# Fitting an antibody to YuzD

How can an antibody cover exposed aromatic rings and prolines while satisfying the charges and backbone groups around them? That was the problem posed by this site on YuzD, a putative disulfide oxidoreductase from Bacillus subtilis. Burying hydrophobic surface is generally favorable, but any polar group stripped of water along with it needs a new partner.

Target sequence: MMKPVMLSVYGAENVCASCVNMPTAKDTYEWLEAALKRKYPNQPFEMQYIDIHEPPDNEHAKELAEKIRNDEYFYPLVLVEDKIVGEGNPKLKDVYEEMEKHGYTENR

Starting antibody Fv: VH: QVQLQQSGPRLVRPSQTLSLTCAISGDSISSGYIIWNWIRQSPSRGLEWLGYTLVSRKGENDYAVSVKSRITVNPDTSRNQFTLQLNSVTPEDTALYYCARSVFIQIFFYWGQGTLVTVSS VL: QSALTQPASVSGSPGQSITISCTGTSSDVDDDDFDSWYQQHPDKAPKVLLYYDIFRPSGVSSRFSGSKSGNTASLTISGLQAEDQADYHCSSTYDWDGVVFGGGTKLTVL

This is the structural model for those sequences.
Amino acid sequence: MMKPVMLSVYGAENVCASCVNMPTAKDTYEWLEAALKRKYPNQPFEMQYIDIHEPPDNEHAKELAEKIRNDEYFYPLVLVEDKIVGEGNPKLKDVYEEMEKHGYTENR
Amino acid sequence: QVQLQQSGPRLVRPSQTLSLTCAISGDSISSGYIIWNWIRQSPSRGLEWLGYTLVSRKGENDYAVSVKSRITVNPDTSRNQFTLQLNSVTPEDTALYYCARSVFIQIFFYWGQGTLVTVSS
Amino acid sequence: QSALTQPASVSGSPGQSITISCTGTSSDVDDDDFDSWYQQHPDKAPKVLLYYDIFRPSGVSSRFSGSKSGNTASLTISGLQAEDQADYHCSSTYDWDGVVFGGGTKLTVL
């Protein structure tokens, strides 16, 4: 029995003038959740959405949120546990590879 | 709001370089989440993504494998525009060329008006 | 560049629903991040209908919906209208080749 991994999607609800008519970080979150449920249908995982302007009270999340606000990363920023697996649109191949390092397996 | 205006020659001779320009209004070419693309369309191959430039602090370009030996996409931040250079063209490069704006998530919400380029003697 | 297969044409009558398929190879499904759909009227640039497989941009009618099963993405247009007569293109994102488009489907509204 494996412990569910935590996936985190960092983003913002605020819209910049150049971001109009664009996917939101919540859209990325929902898309990623659906893709992972298709890939690992019987293997639970947890997801959280982290607003970069109101990060949770822990140092890692605060530090990453600040880096995104300072344009050191593009949002959405996607993590599996503490590892960054996507900056902007995550590549599902990279997410799957990291999930499988944590014991997830595709049903063939 | 955001508009992409294309310019450049409509006829290019084989073996020469195809050059097109896309001028941006309503946005900055240096916007951190925005990548600037070239896409072409022909009856035989349909829509074909060619490549992009990203001017942000990470700076990178990427090109389709089919053209990567011949293509360059160059930003011009002072004029808020970017260019396509495609070297050593053949008649198979005849197409309707578009510039397009996307976020780092390659979804093309804004397109230029298109430029039909014919490659022939 | 990996092929995405679409039917060359589909047709329907006003008020009907139609579905346009977009099928990749099995390796494309494993590497594919998401599909998008574009509508293109004659002499116009393509316009986004769907992204992230099923999401509609602001201003796109809810008559357009998407689904994905295995290596096949589908666009469904319900309540067909004359203005829906256009070309429809699917696209997929791949990490080795960027963005790939399907061959396009011409929809005729009879």

Nothing was tested in a laboratory: all structures and effects on binding were computed predictions. At each step, a script edited the best design so far, called the parent sequence. Numbering is sequential along each chain, not by an antibody scheme, and residues without a heavy-chain or light-chain label belong to YuzD.

## Step 1: heavy-chain p.Tyr33Gln and p.Phe104Leu, light-chain p.Phe34Gly

With these aromatic residues replaced, the modelled interface improved greatly, and the variant became the parent sequence. Heavy-chain Gln33 lay against the target's Phe74 and Tyr75, as tyrosine had, but added a hydrogen bond to the Tyr75 backbone. Heavy-chain Leu104 kept the contacts with Phe74 and Gly88 while its backbone gained a bond to Asn89. Light-chain Gly34 gave up the ring's packing against Trp31 and Asn89. The new hydrogen bonds may have outweighed that loss, though no edit could be credited alone.

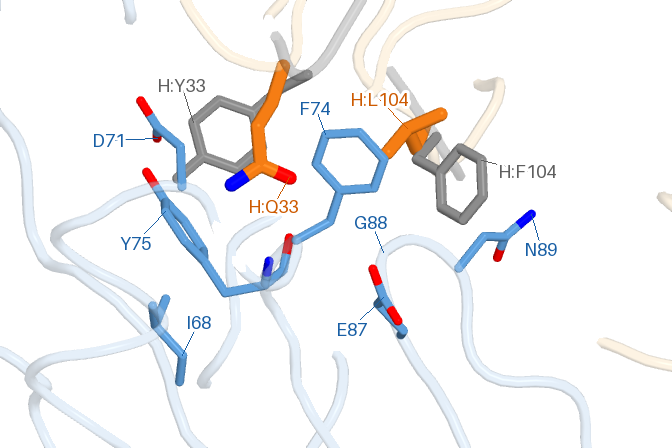
Heavy-chain p.Tyr33Gln and p.Phe104Leu near Phe74, Tyr75 and Asn89, with old side chains gray, new ones orange and target residues blue. Here and below, any dashes link polar atoms that lie close in one sampled model; the text counts only contacts that most of the models share.

## Step 2: heavy-chain p.Lys58Arg and p.Ile105Ser, light-chain p.Asp30Glu

This variant was expected to be a weaker binder and was set aside. Heavy-chain Lys58 had touched Phe74 and formed a salt bridge with Glu87, whereas arginine only grazed Glu72. Heavy-chain Ser105 lost most of isoleucine's contact with Pro23, Pro76 and Asn89. Light-chain Glu30 newly reached Leu92, Lys93 and Tyr96, apparently without compensating.

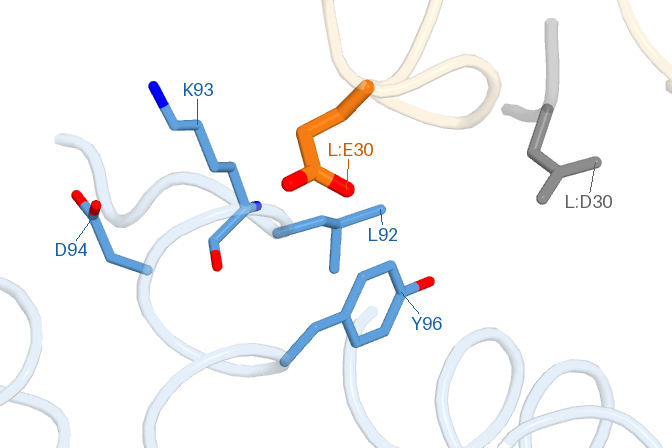
Light-chain p.Asp30Glu near Leu92, Lys93 and Tyr96, with the old binder laid onto the new pose.

## Step 3: heavy-chain p.Gln33Tyr and p.Ile105Gly

The modelled interface deteriorated sharply, so the parent sequence stayed. Restoring tyrosine removed the bond to the Tyr75 backbone, and glycine, having no side chain, lost the packing against Pro23 and Pro76. The antibody also shifted on the target, and the salt bridge to Glu87 broke.

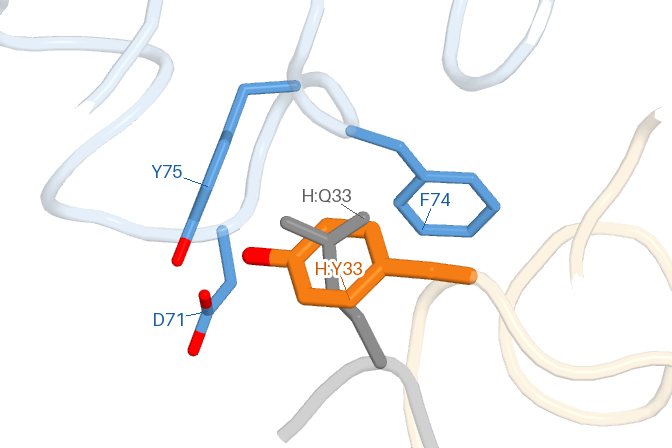
Heavy-chain p.Gln33Tyr beside Asp71, Phe74 and Tyr75.

## Step 4: heavy-chain p.Lys58Trp and p.Ile107Met, light-chain p.Asp31Glu

A much weaker binder was predicted, and the edits were dropped. Heavy-chain Trp58 spread along the target loop from Asp71 to Phe74 but had no charge to offer Glu87, and heavy-chain Leu104 came away from Phe74 and Gly88. Methionine preserved the Pro23 contact, while light-chain Glu31 gained a salt bridge with Lys93. The bulky indole may have won its contacts at its neighbors' expense.

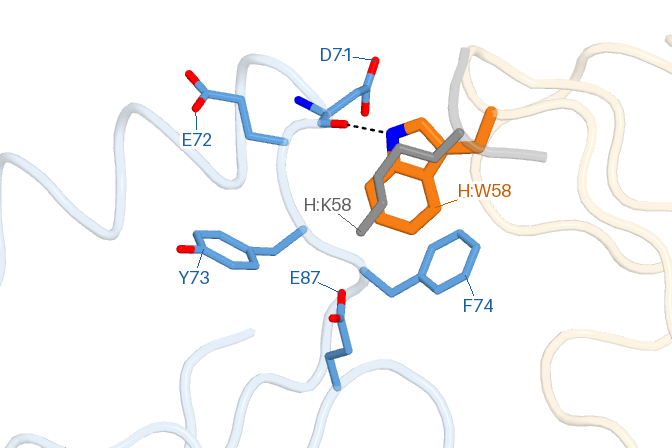
Heavy-chain p.Lys58Trp with Glu87 and the loop from Asp71 to Phe74.

## Step 5: heavy-chain p.Ile105Ser and p.Ile107Val, light-chain p.Gly34Ala

Predicted binding was about the same, leaving the parent sequence in place. Serine again made little contact, but valine still met Pro23 and alanine's methyl group rested on Trp31. Elsewhere, the light chain gained hydrogen bonds to Asn89 and Lys91. These gains may have offset the loss of heavy-chain Ile105.

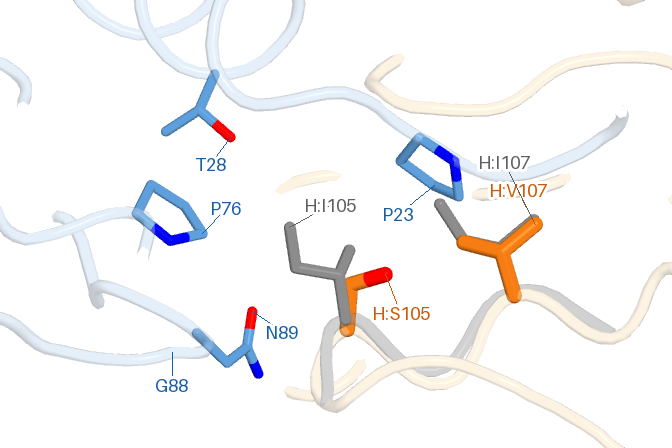
Heavy-chain p.Ile105Ser and p.Ile107Val near Pro23, Pro76 and Asn89.

## Step 6: heavy-chain p.Gln106Tyr, light-chain p.Tyr94Glu

The modelled interface held roughly level, and neither edit was kept. Before and after, the heavy-chain residue only brushed Asn89 and the light-chain residue only brushed Lys91. Such marginal contact probably explained why large changes in size and charge mattered so little.

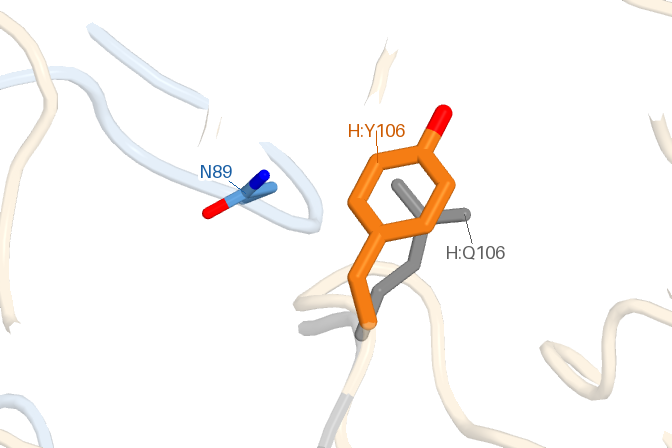
Heavy-chain p.Gln106Tyr beside Asn89.

## Step 7: heavy-chain p.Gln33Phe, light-chain p.Tyr51Phe and p.Thr93Trp

These edits made the modelled interface deteriorate and were discarded. Both phenylalanines preserved packing but lacked polar groups, so the bonds to the Tyr75 backbone and Asp27 disappeared. Light-chain Trp93 exchanged a hydrogen bond with Lys91 for packing against Asn89 and Lys91, and heavy-chain Lys58 lost Phe74 and Glu87. Hydrophobic contact seemed a poor substitute for these polar pairings.

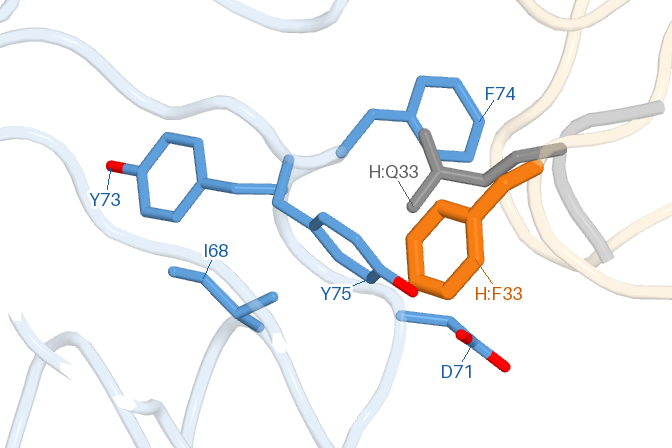
Heavy-chain p.Gln33Phe near Asp71, Phe74 and Tyr75.

## Step 8: heavy-chain p.Arg57Lys, light-chain p.Asp32Ile

This pair was expected to give a slightly stronger binder and entered the parent sequence. Heavy-chain Lys57 lay against Asp71, replacing arginine's bond to the Asn70 backbone. Light-chain Ile32, like the aspartate before it, hardly reached Leu92. A lysine beside an acidic residue is chemically reasonable, but the contacts did not clearly explain the gain.

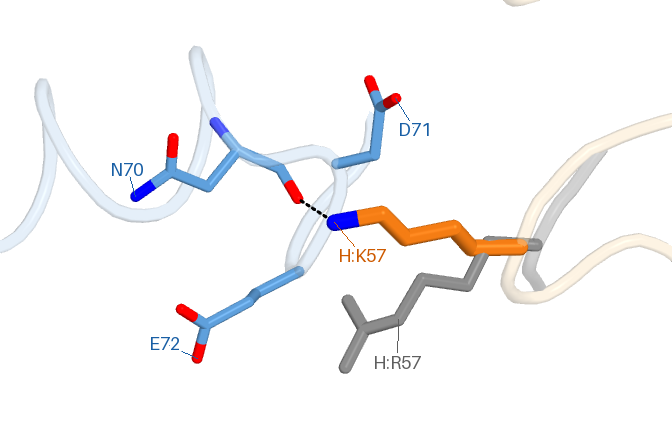
Heavy-chain p.Arg57Lys beside Asn70, Asp71 and Glu72.

## Step 9: heavy-chain p.Lys58Arg and p.Ile107Val

The modelled interface improved slightly, and both edits were carried forward. Unlike in step 2, heavy-chain Arg58 retained the Phe74 contact and the Glu87 salt bridge. It lost lysine's bond to the Glu72 backbone but extended its packing to Asp71, while valine maintained contact with Pro23. Arginine's fit evidently depended on the surrounding sequence.

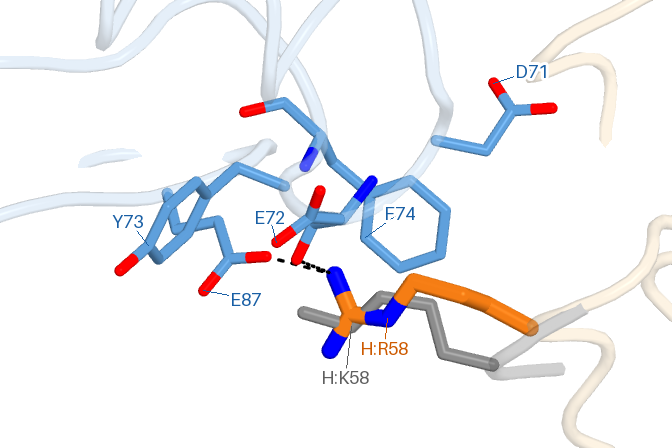
Heavy-chain p.Lys58Arg with Asp71, Glu72, Phe74 and Glu87.

## Step 10: heavy-chain p.Ile105Ser, light-chain p.Asp53Glu and p.Trp96Asn

Predicted binding weakened, and the parent sequence stood. Serine gave up the packing against Pro23, Pro76 and Asn89, and neighboring heavy-chain Leu104 lost its backbone bond to Asn89. Light-chain Glu53 kept the salt bridge with Arg38 and added a hydrogen bond to Trp31. Light-chain position 96 had no lasting target contact in either form.

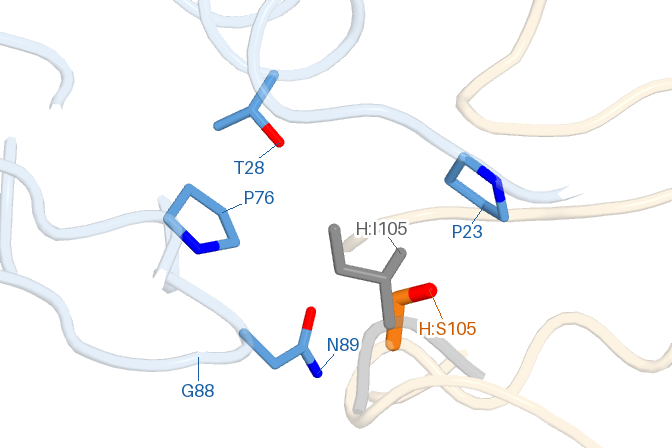
Heavy-chain p.Ile105Ser among Pro23, Pro76 and Asn89.

## Step 11: light-chain p.Asp33Tyr and p.Phe55His

Here the modelled interface deteriorated, and both edits were left behind. Light-chain Tyr33 covered Trp31 and the stretch from Asn89 to Lys91, bonding to the backbone of Asn89 instead of Leu92. Histidine traded packing against Glu30 for a hydrogen bond to it. Losses elsewhere, including light-chain Asp30's salt bridge with Lys39, may have outweighed the added coverage.

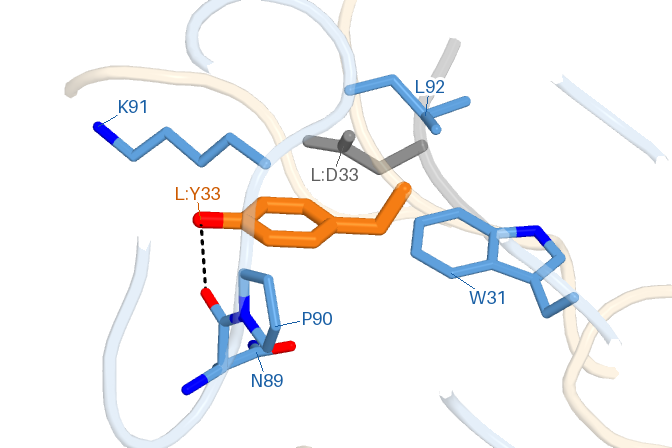
Light-chain p.Asp33Tyr near Trp31, Asn89, Lys91 and Leu92.

## Step 12: heavy-chain p.Ile105Ser, light-chain p.Asp53Glu

The result was expected to be a weaker binder and was not adopted. As in step 10, the proline packing and the backbone bond to Asn89 faded, although light-chain Glu53 engaged both Arg38 and Trp31. The decline therefore did not require the edit at light-chain position 96. Serine was the likelier cause, but it was not tested alone.

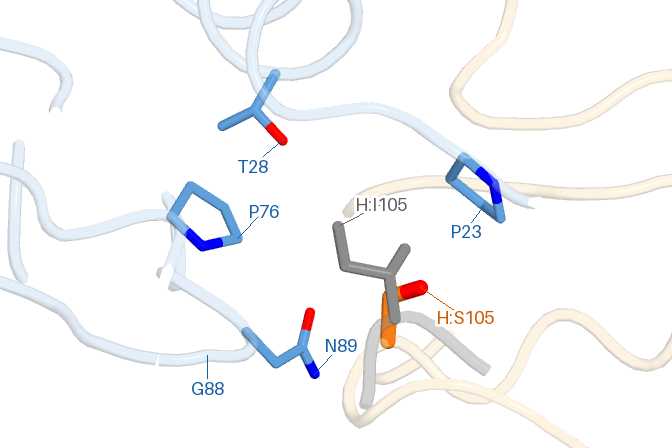
Heavy-chain p.Ile105Ser with Pro23, Pro76, Gly88 and Asn89.

## Step 13: heavy-chain p.Tyr110Lys, light-chain p.Asp33Val

The modelled interface probably deteriorated, so the parent sequence was retained. Heavy-chain Tyr110 had rested on Asn21, while light-chain Asp33 had touched Lys91 and bonded to the Leu92 backbone. Neither replacement held a steady contact, and valine's hydrocarbon side chain could not reproduce that hydrogen bond.

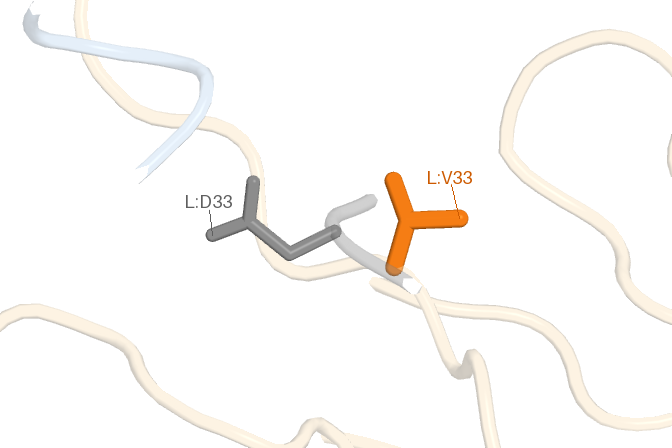
Light-chain p.Asp33Val, with the old binder laid onto the new pose and no target residue near enough to draw.

## Step 14: heavy-chain p.Ile105Asn, light-chain p.Asp31Thr and p.Asp95Gln

Predicted binding fell steeply, and the variant was rejected. Heavy-chain Asn105 still met Pro23 and Asn89 but not Pro76, and heavy-chain Leu104 lost its bond to Asn89. Light-chain Thr31 dropped a hydrogen bond to Tyr96, whereas light-chain Gln95 preserved its backbone bond to Lys91. Placing a polar amide against proline rings may have contributed to the cost.

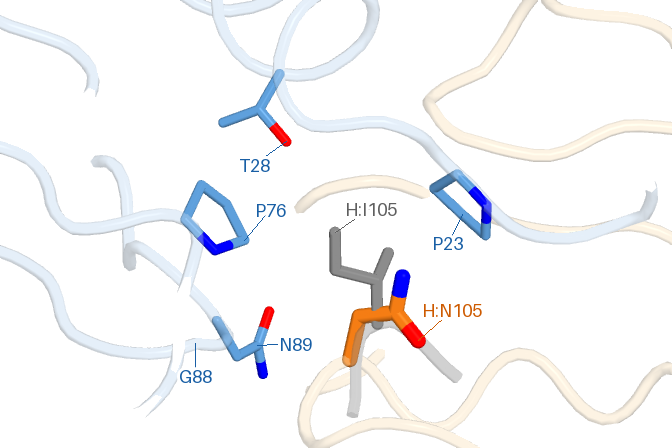
Heavy-chain p.Ile105Asn near Pro23, Pro76 and Asn89.

## Step 15: light-chain p.Asp30Lys and p.Tyr51Trp

With these edits the modelled interface deteriorated, and the parent sequence remained. Reversing the charge at light-chain position 30 removed the Lys39 salt bridge and most contact with Tyr96. Tryptophan reproduced tyrosine's contacts with Pro23 and Asp27, including the hydrogen bond, but heavy-chain contacts with Asn21 and Asn89 were lost. Either charge or bulk could have been responsible.

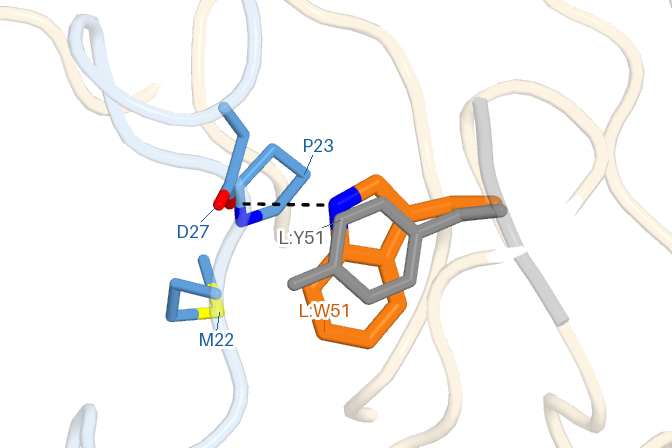
Light-chain p.Tyr51Trp beside Met22, Pro23 and Asp27.

## Step 16: heavy-chain p.Val107Phe, light-chain p.Val29Gln and p.Asp30Leu

Expected binding was essentially unchanged, and the edits were not taken up. Phenylalanine met Pro23 as valine had. Light-chain Leu30 lost the Lys39 salt bridge but lay against Lys93 and Tyr96, while the backbone of light-chain Gln29 newly bonded to Lys39. That salt bridge thus appeared replaceable.

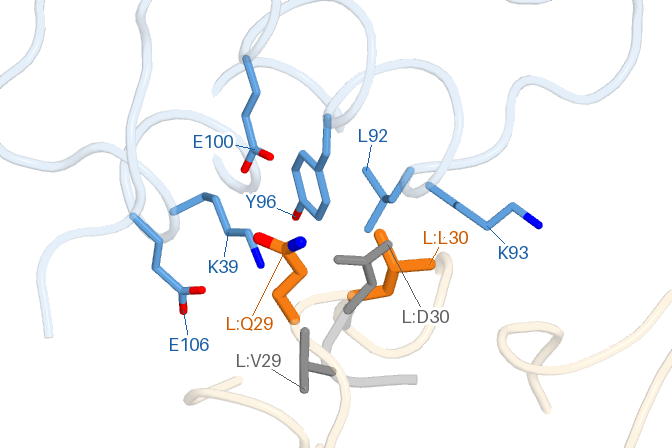
Light-chain p.Asp30Leu and p.Val29Gln near Lys39, Lys93 and Tyr96.

## The resulting design and what YuzD asks of a binder

The best design came from step 9 and was expected to be a much stronger binder than the starting antibody. It carried heavy-chain p.Tyr33Gln, p.Arg57Lys, p.Lys58Arg, p.Phe104Leu and p.Ile107Val, with light-chain p.Asp32Ile and p.Phe34Gly.

Final sequence: VH: QVQLQQSGPRLVRPSQTLSLTCAISGDSISSGQIIWNWIRQSPSRGLEWLGYTLVSKRGENDYAVSVKSRITVNPDTSRNQFTLQLNSVTPEDTALYYCARSVLIQVFFYWGQGTLVTVSS VL: QSALTQPASVSGSPGQSITISCTGTSSDVDDIDGDSWYQQHPDKAPKVLLYYDIFRPSGVSSRFSGSKSGNTASLTISGLQAEDQADYHCSSTYDWDGVVFGGGTKLTVL

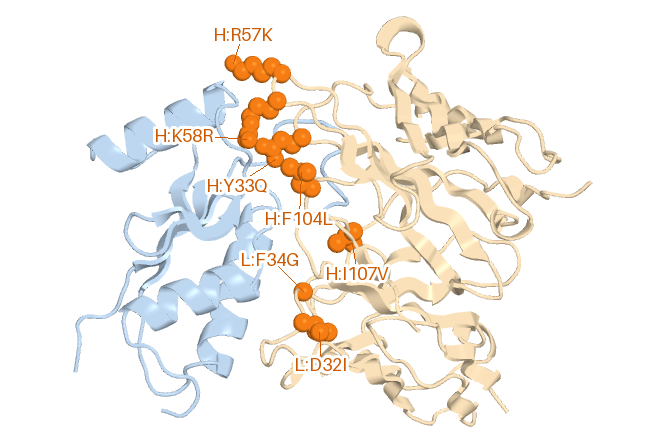
The final complex, with YuzD pale blue, the antibody pale orange and side chains that differ from the start as orange spheres.

Around the target's Phe74, the predictions favored side chains that combined packing with polar bonds: glutamine at heavy-chain 33 for the Tyr75 backbone, and lysine or arginine at heavy-chain 58, provided it reached Glu87. In the third heavy-chain binding loop, they favored leucine at 104, with its backbone bonded to Asn89, and isoleucine at 105 against Pro23 and Pro76. Heavy-chain 107 appeared to accept hydrophobic residues of several sizes.

On the light chain, the favored design kept a hydrogen-bonding ring at 51 for Asp27, aspartate at 33 for the Leu92 backbone, and acids at 30 and 53 facing Lys39 and Arg38.

Because edits came in groups, these preferences remain inferences. The predictions argued against aromatic rings at heavy-chain 33 or 58, a positive charge at light-chain 30 and, in most combinations, small or polar residues at heavy-chain 105. Extra contact seldom helped when it displaced an existing hydrogen bond or salt bridge.